Designing a minibinder against L-rhamnose mutarotase

How can a small helical protein grip a surface that mixes oily and charged side chains? This site on L-rhamnose mutarotase from Alcaligenaceae sets tryptophans, leucines and cysteines among acidic and basic residues, so a binder must cover nonpolar surface while accommodating the charges around it. All structures and outcomes here are computed, and none rests on a binding measurement.

The target, possibly one domain of the protein: MKTCMMLDLKDDEQLIQEYECWHRQVWPEVQAQFSEYGVLSIDIYRLGTRLCMVMETDDTCFDAAAFKQAQLSNSRVQEWERLMWCFQAPTPWTPEGEKWVEAHCIYQFSAEY

The starting binder, 76 residues long: SLEEARENVRIKGEQLVELILLAERFQRKLDQALADGDPARAREDRDNNEIAKTAAIHMREELIEAIAALKEAEAQ

A model of the two together, with the target as the first chain:
């Protein structure tokens, strides 16, 4: 299953470049939790100050509530999330207290042969 | 492995430098916000400066541990 999540960055060119740099060396503990909970892939795209994260999950084992709880209870993952917030900003549609917000899928096409 | 231990030291050393520079940037932003008389921005910059400094302290500890692990691997 694919989901698209949205988030913004602070409008500061140097902070934006550093944010991208940090993603070349994501902490292993953060990535280990992705694998443990059935996250198959994560791609983060940037256009200006807007981010789009496309996450693909294994429908047979992924539980979004369990994954969120695992992140909240992992001190190293929480450290990473606090650090990332130095660079990040809410979108105009981000509910108070949240970061990544799921975008509504309006079209899908799959080529079959 | 010895190669993994060396790479870990290199990565943590690089990230420590990045955290120190990040903390310095937020310090300068805080100083500017105070000079501008903008308390909301100053509060945000102060919080981010503290986050970066705390992360740098933790990264320094991790770097020390990574160096010790490299020395142990070199002795094997």
């Amino acid at each position: 299953m694919k989901t698209c999540m949205m988030l913004d960055l602070k409008d500061d060119e140097q902070l934006i470049q550093e944010y991208e740099c940090w993603h070349r060396q994501v902490w292993p503990e953060v990535q280990a939790q992705f694998s443990e909970y059935g996250v198959l892939s994560i791609d983060i795209y940037r256009l200006g100050t807007r981010l789009c994260m496309v996450m693909e999950t294994d429908d047979t084992c992924f539980d979004a509530a369990a994954f969120k709880q695992a992140q909240l209870s992992n001190s190293r993952v929480q450290e990473w999330e606090r650090l990332m917030w130095c660079f990040q900003a809410p979108t105009p549609w981000t509910p108070e207290g949240e970061k990544w917000v799921e975008a509504h899928c309006i079209y899908q096409f799959s080529a079959e042969y | 492995s010895l190669e993994e231990a060396r790479e870990n030291v290199r990565i943590k050393g690089e990230q420590l430098v990045e955290l120190i520079l990040l903390a310095e940037r937020f310090q300068r932003k805080l100083d500017q916000a105070l000079a501008d008389g903008d308390p909301a921005r100053a509060r945000e910059d102060r919080d981010n400066n503290e986050i970066a400094k705390t992360a740098a302290i933790h990264m320094r500890e991790e770097l020390i541990e990574a160096i010790a692990a490299l020395k142990e691997a070199e002795a094997q």

Each step mutates the best design so far and is compared with it. Mutations always belong to the binder.

What would you expect if N8D/K12F/K29M/A68E were applied to the starting binder?

Result: Expect roughly unchanged binding. In helix 1, F12 removes a positive charge near target R76, while M29 gives up a salt bridge to target D12. Binder E62 also loses its bridge to R76, and positions 8 and 68 make no steady contact before or after. These effects may be small or may cancel. The starting design stays.

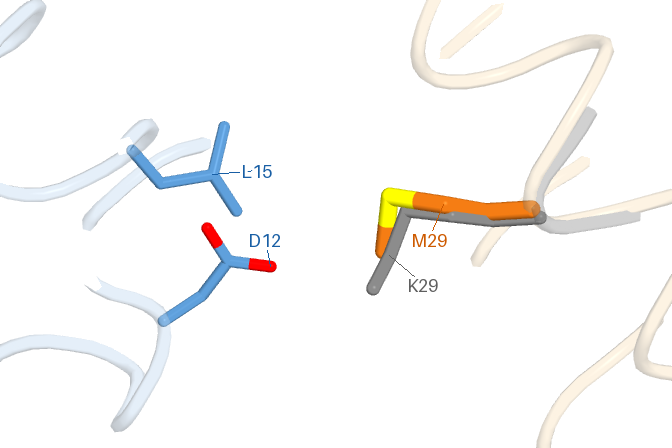
K29M near target D12 and L15, with the old side chain gray, the new one orange and target residues blue. Dashes in these pictures mark polar contacts in a single prediction; the text counts only contacts that most of the models share.

Does Q15N/E44K/I51E/E62L push affinity up or down?

Result: Far down, by prediction, and the variant has no reliable placement. Binder Q15 had packed against target W22 and hydrogen-bonded to W27 and the Q25 backbone. In helix 2, E44 and E62 had paired with target K10 and R76, and I51 had rested on target R82 and C86. With so much altered, no single cause stands out.

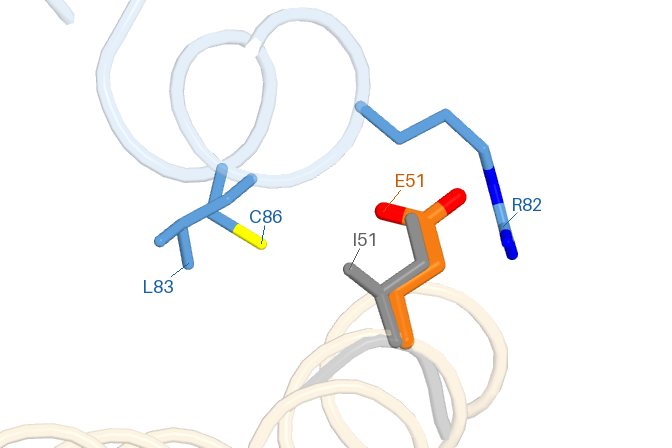
I51E overlaid on the earlier pose, with target R82, L83 and C86.

Indicate whether L19N/L22I/F26P/I51R raises, lowers or preserves binding.

Result: It lowers predicted binding sharply. The binder sits differently, and none of the new residues keeps a steady contact. The old ones formed a nonpolar face covering target L15, W22, R82, L83, C86 and F87. Polar replacements plausibly spoil that face, and proline may distort helix 1.

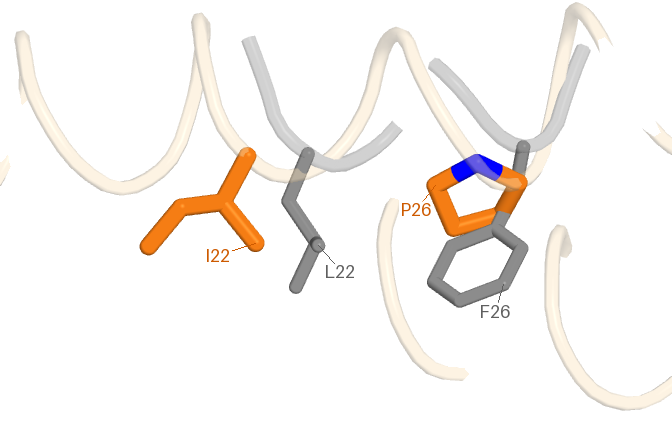
L22I and F26P, with the old binder overlaid on the new pose.

Can you tell whether Q15M/L22R/K29W/E44K improves or worsens binding?

Result: It worsens modelled binding greatly, leaving no dependable pose. Methionine cannot reproduce the hydrogen bonds of binder Q15, and arginine puts a charge where binder L22 met target F87. The partners of target D12 and K10 are replaced too. Any of these could contribute.

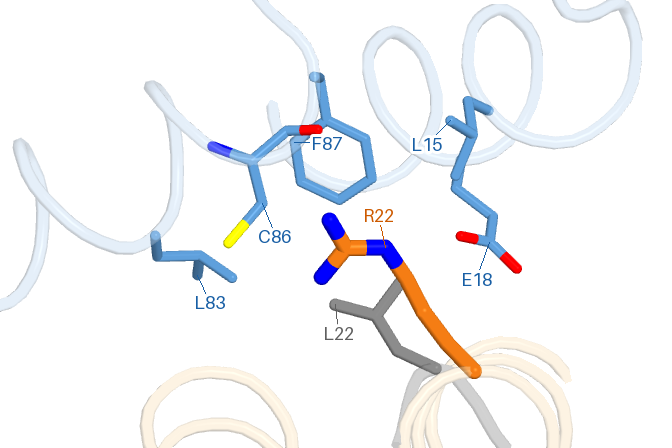
L22R with target L15, E18, L83, C86 and F87.

What is your verdict on L19K: a help, a hindrance or neither?

Result: A severe hindrance in the prediction, with no convincing complex. Binder L19, in helix 1, had packed against target W22 and L83. This lone mutation suggests that the patch cannot accommodate a charge, which is costly to pull out of water.

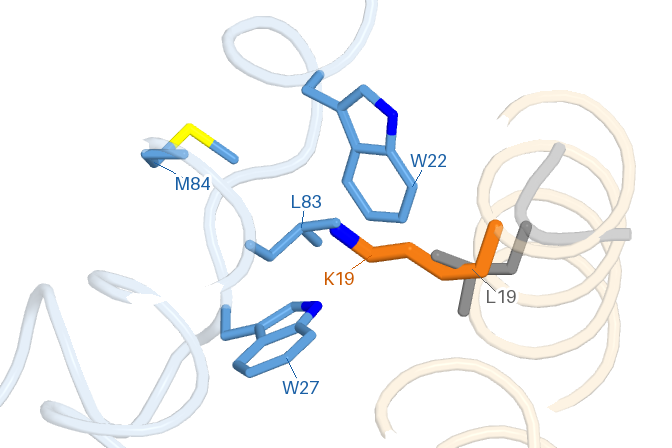
L19K overlaid on the earlier pose, with target W22, W27, L83 and M84.

What would you expect from R10K?

Result: Expect about the same binding. Binder R10, in helix 1, only grazes target Q25, and lysine makes no lasting contact, so little seems to be at stake. The mutation is not kept.

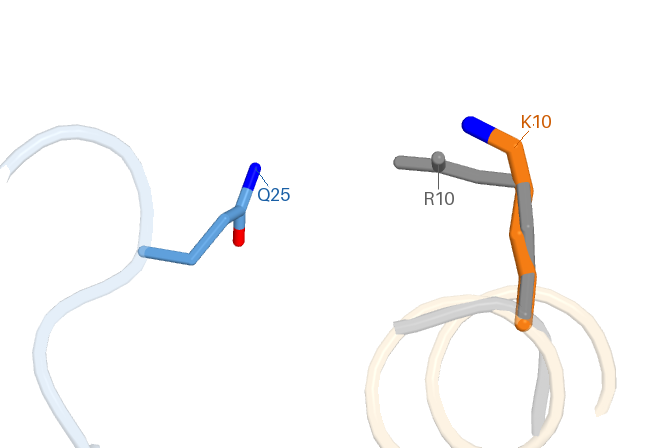
R10K beside target Q25.

In your opinion, does E18M move affinity up or down?

Result: Up, according to the prediction. The binder's E18, in helix 1, sat close to the target's own E18, pairing two negative charges. Methionine removes that pairing and packs against target C21 and W22, and both effects probably help. E18M is carried forward.

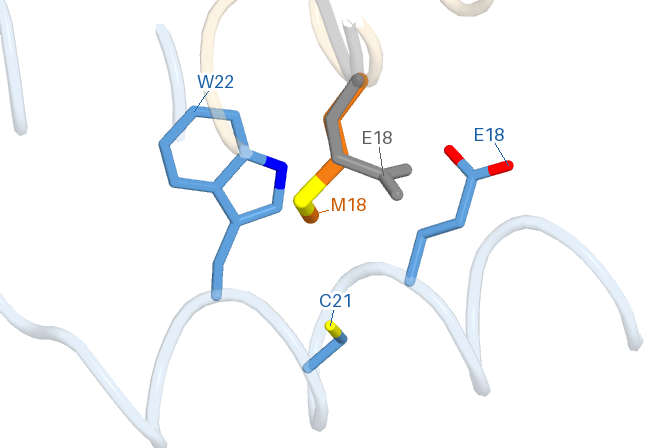
E18M with target E18, C21 and W22.

Does D47E raise, lower or preserve binding?

Result: It preserves predicted binding. Neither acid at this helix 2 position touches the target steadily, so the extra length has no evident use. D47 stays.

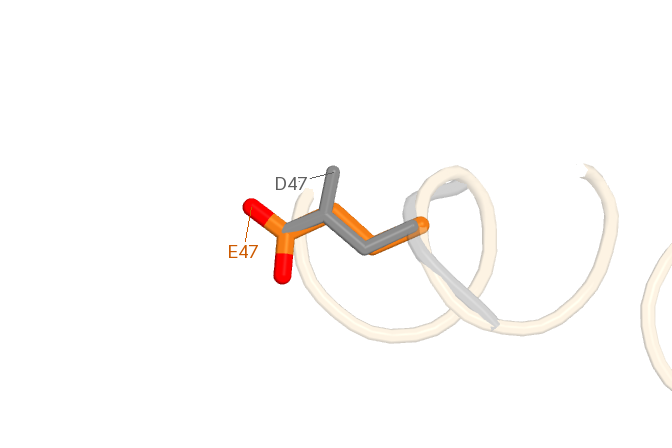
D47E on the binder, with no target residue close enough to draw.

Does F26Y/I51T/A55V/E62R improve or worsen binding?

Result: It improves computed binding. Binder Y26 keeps the ring contact with target L15 and trades packing on C86 for a hydrogen bond to its backbone. In helix 2, T51 covers target R82 and C86 as isoleucine did, while V55 packs against W27 and E79, where alanine only brushed E79. Binder R62 exchanges the salt bridge to target R76 for one to E29, though it lies against the like-charged R76.

Elsewhere, binder L22 gains contact with target C86, and binder K12 no longer sits near R76. Fuller packing and the new hydrogen bond may explain the gain, but credit cannot be divided. All four mutations are carried forward.

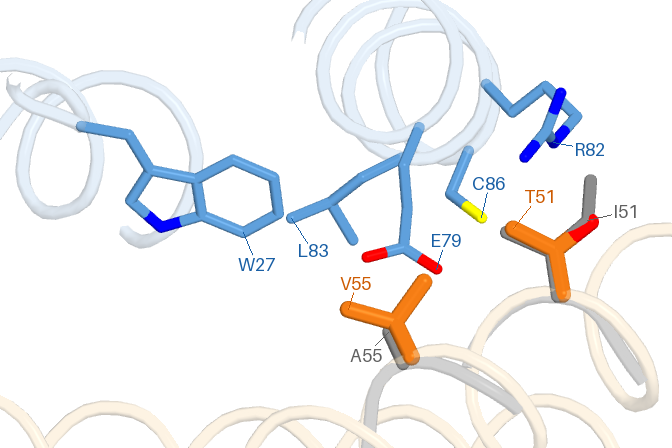
I51T and A55V with target W27, E79, R82, L83 and C86.

Is H58F a help, a hindrance or neither?

Result: A hindrance to predicted binding. Binder H58, in helix 2, both packs against target E79 and hydrogen-bonds to it, whereas phenylalanine only packs. Binder R62 also loses its bridge to target E29 and its packing on R76. A ring alone appears insufficient beside this carboxylate, so H58 stays.

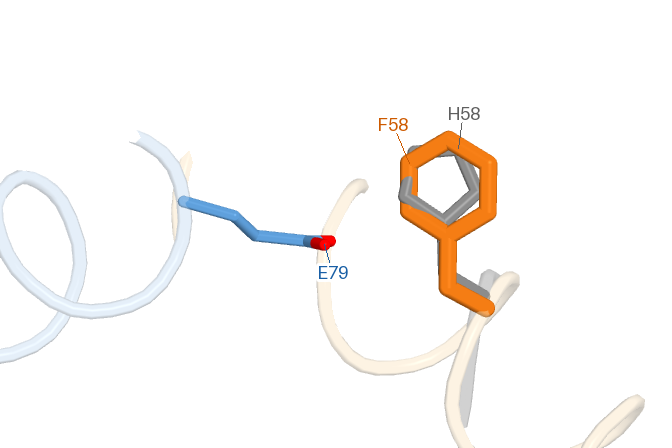
H58F beside target E79.

What would you expect if Q15N/L22H/K29L/H58L were applied?

Result: Expect much weaker binding. The shorter binder N15 still touches target W22 but loses the hydrogen bonds to Q25 and W27. Binder L58 shifts to target W27 and R76, giving up the bond to E79, and L29 cannot pair with target D12. Binder H22 retains contact with target C86 and F87, though it is more polar than leucine. The lost polar links plausibly add up.

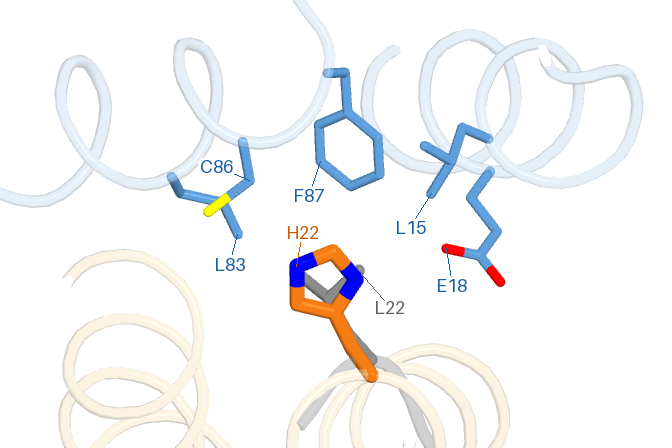
L22H with target L15, E18, L83, C86 and F87.

Which way does I11Y/L22I/E44R/V55I push affinity?

Result: Steeply down in the model, despite added contacts. Binder Y11 gains a hydrogen bond to the target Q25 backbone, I22 reaches target W22, and I55 reaches target L83. However, binder R44 loses the bridge to target K10, and binder Y26, K29 and T51 lose contacts with target L15, D12 and C86, respectively. The reshaped side chains may disturb the fit of their neighbors.

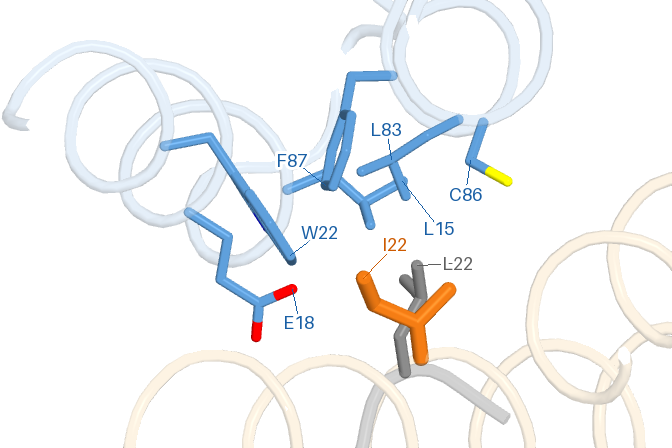
L22I with target L15, E18, W22, L83, C86 and F87.

Indicate whether R25K raises, lowers or preserves binding.

Result: It preserves binding, as modelled. Like arginine, lysine at this helix 1 position pairs with target D12, hydrogen-bonds to Q14 and packs against L15. Packing on Q14 and the bridge from binder K29 to D12 disappear at little apparent cost. R25 stays.

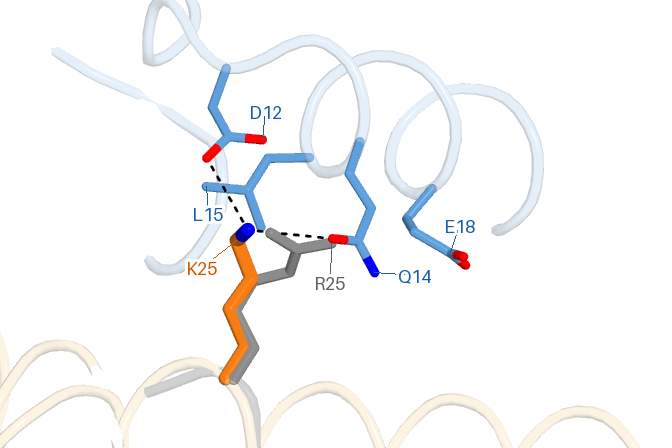
R25K with target D12, Q14, L15 and E18.

Can you tell whether L19R improves or worsens binding?

Result: It worsens predicted binding drastically, and no trustworthy pose emerges. Arginine, like lysine, brings a long, charged side chain to the spot where leucine met target W22 and L83. The two single mutations together suggest that this position needs to stay nonpolar.

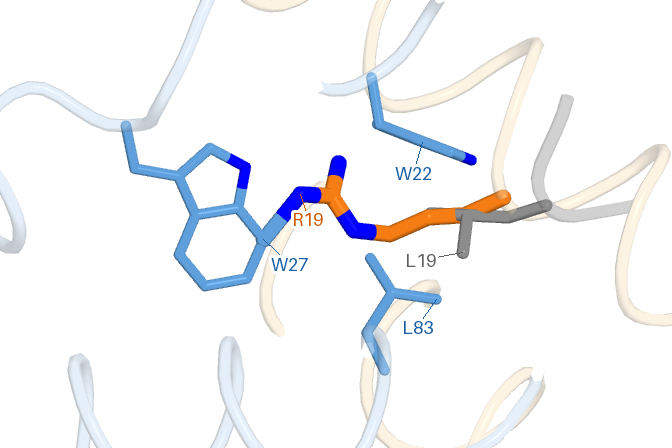
L19R with target W22, W27 and L83.

What is your verdict on M18R/R25K/K29R/R62K?

Result: Neither help nor hindrance, by prediction. Binder R18 keeps the packing on target C21 and W22 and adds a salt bridge to target E18. Binder K25 and R29 both pair with target D12. Binder K62 loses the bridge to target E29 and the packing on R76, yet remains near that positive charge. Gains and losses may balance, and the set is not kept.

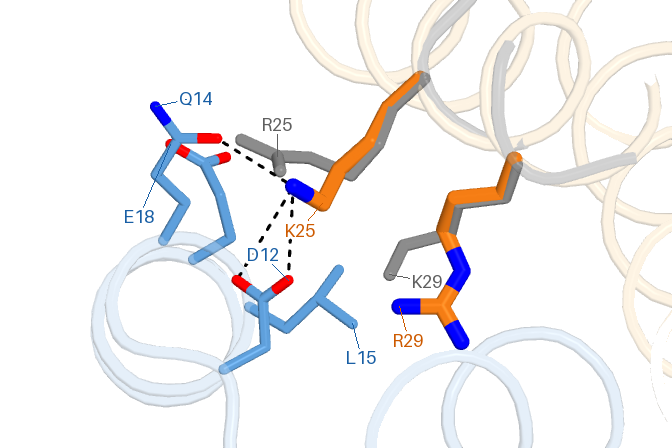
R25K and K29R with target D12, Q14, L15 and E18.

What would you expect from Q15R/L19I/K29L/E44R?

Result: Expect far weaker binding. Binder R15 hydrogen-bonds to the backbone of target W22 and Q25 but loses the bond to W27. Binder I19 keeps target W22 without reaching L83, and the salt bridges from positions 29 and 44 vanish. Nearby, binder M59 moves from target W27 to W22, and Y26 leaves target L15. The new contacts apparently cannot offset these losses.

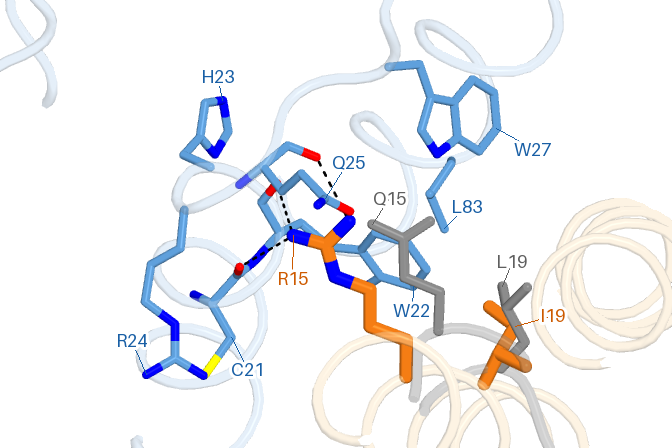
Q15R and L19I with target residues including W22, Q25, W27 and L83.

Does M18L/L19N/R25N/N48L send affinity up or down?

Result: Far down, as computed. Binder L18 retains the contacts of methionine, and L48, in helix 2, adds target W85 to its contact with C86. But binder N19 loses target L83, and N25 only skims target Q14 and L15, with no bridge to D12. The two short, polar replacements are plausible causes, though neither is tested alone.

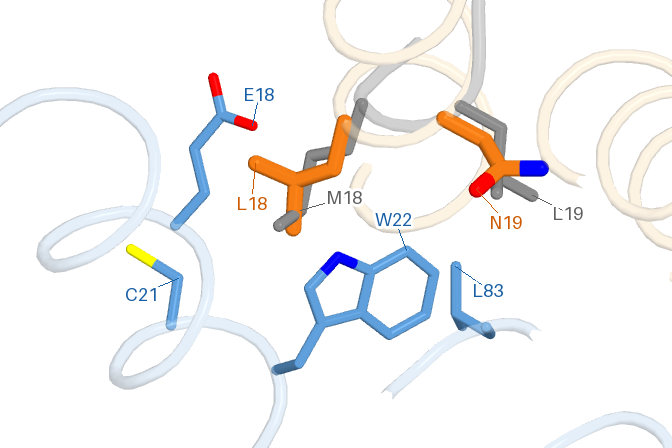
M18L and L19N with target E18, C21, W22 and L83.

Does M18I/L19M/R25N/N48A raise, lower or preserve binding?

Result: It lowers predicted binding greatly, and the pose shifts. Binder M19 still covers target W22 and L83, but I18 leaves target C21 and W22 for E18, while N25 and A48 have no steady partners. Binder N8 and K12 gain hydrogen bonds to target Q25, yet binder Q15 loses its own to Q25 and W27, and Y26 leaves target L15. Preserving nonpolar contact at position 19 seems insufficient when the surrounding fit changes.

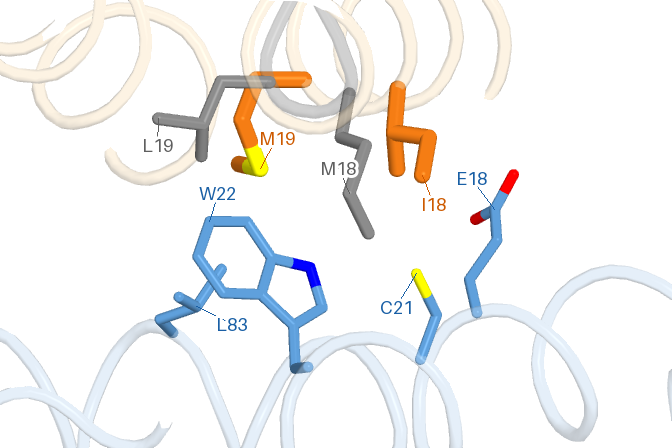
L19M and M18I with target E18, C21, W22 and L83.

The best design overall carries E18M/F26Y/I51T/A55V/E62R. It is predicted to bind far better than the start, with a confidently modelled interface.

Its sequence: SLEEARENVRIKGEQLVMLILLAERYQRKLDQALADGDPARAREDRDNNETAKTVAIHMRERLIEAIAALKEAEAQ

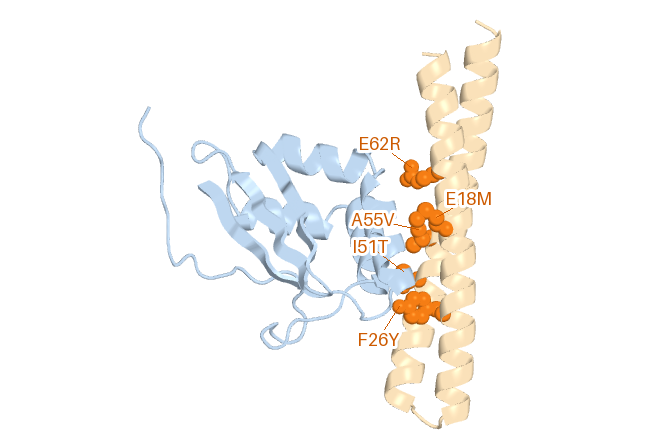
The final complex, with the target pale blue, the binder pale orange and side chains that differ from the start as orange spheres.

What does this target want from a binder? The predictions favor a nonpolar center on helix 1, with binder L19 against target W22 and L83, and M18 against target C21 and W22. Arginine also fits position 18 within a combined change. Single mutations support these central choices, as well as the hydrogen-bonding H58 opposite target E79.

With less direct evidence, the predictions favor binder L22 on target C86 and F87, Y26 between target L15 and the C86 backbone, Q15 bonding to target Q25 and W27, and compact T51 and V55 on helix 2. At the rim, they favor arginine or lysine at binder position 25 for target D12, an acid at 44 for target K10, and R62 for target E29. The salt bridge from binder K29 appears dispensable.

They argue against a positive charge at binder position 19, an acid at 18 and phenylalanine at 58, and against accepting new contacts at the expense of the established fit.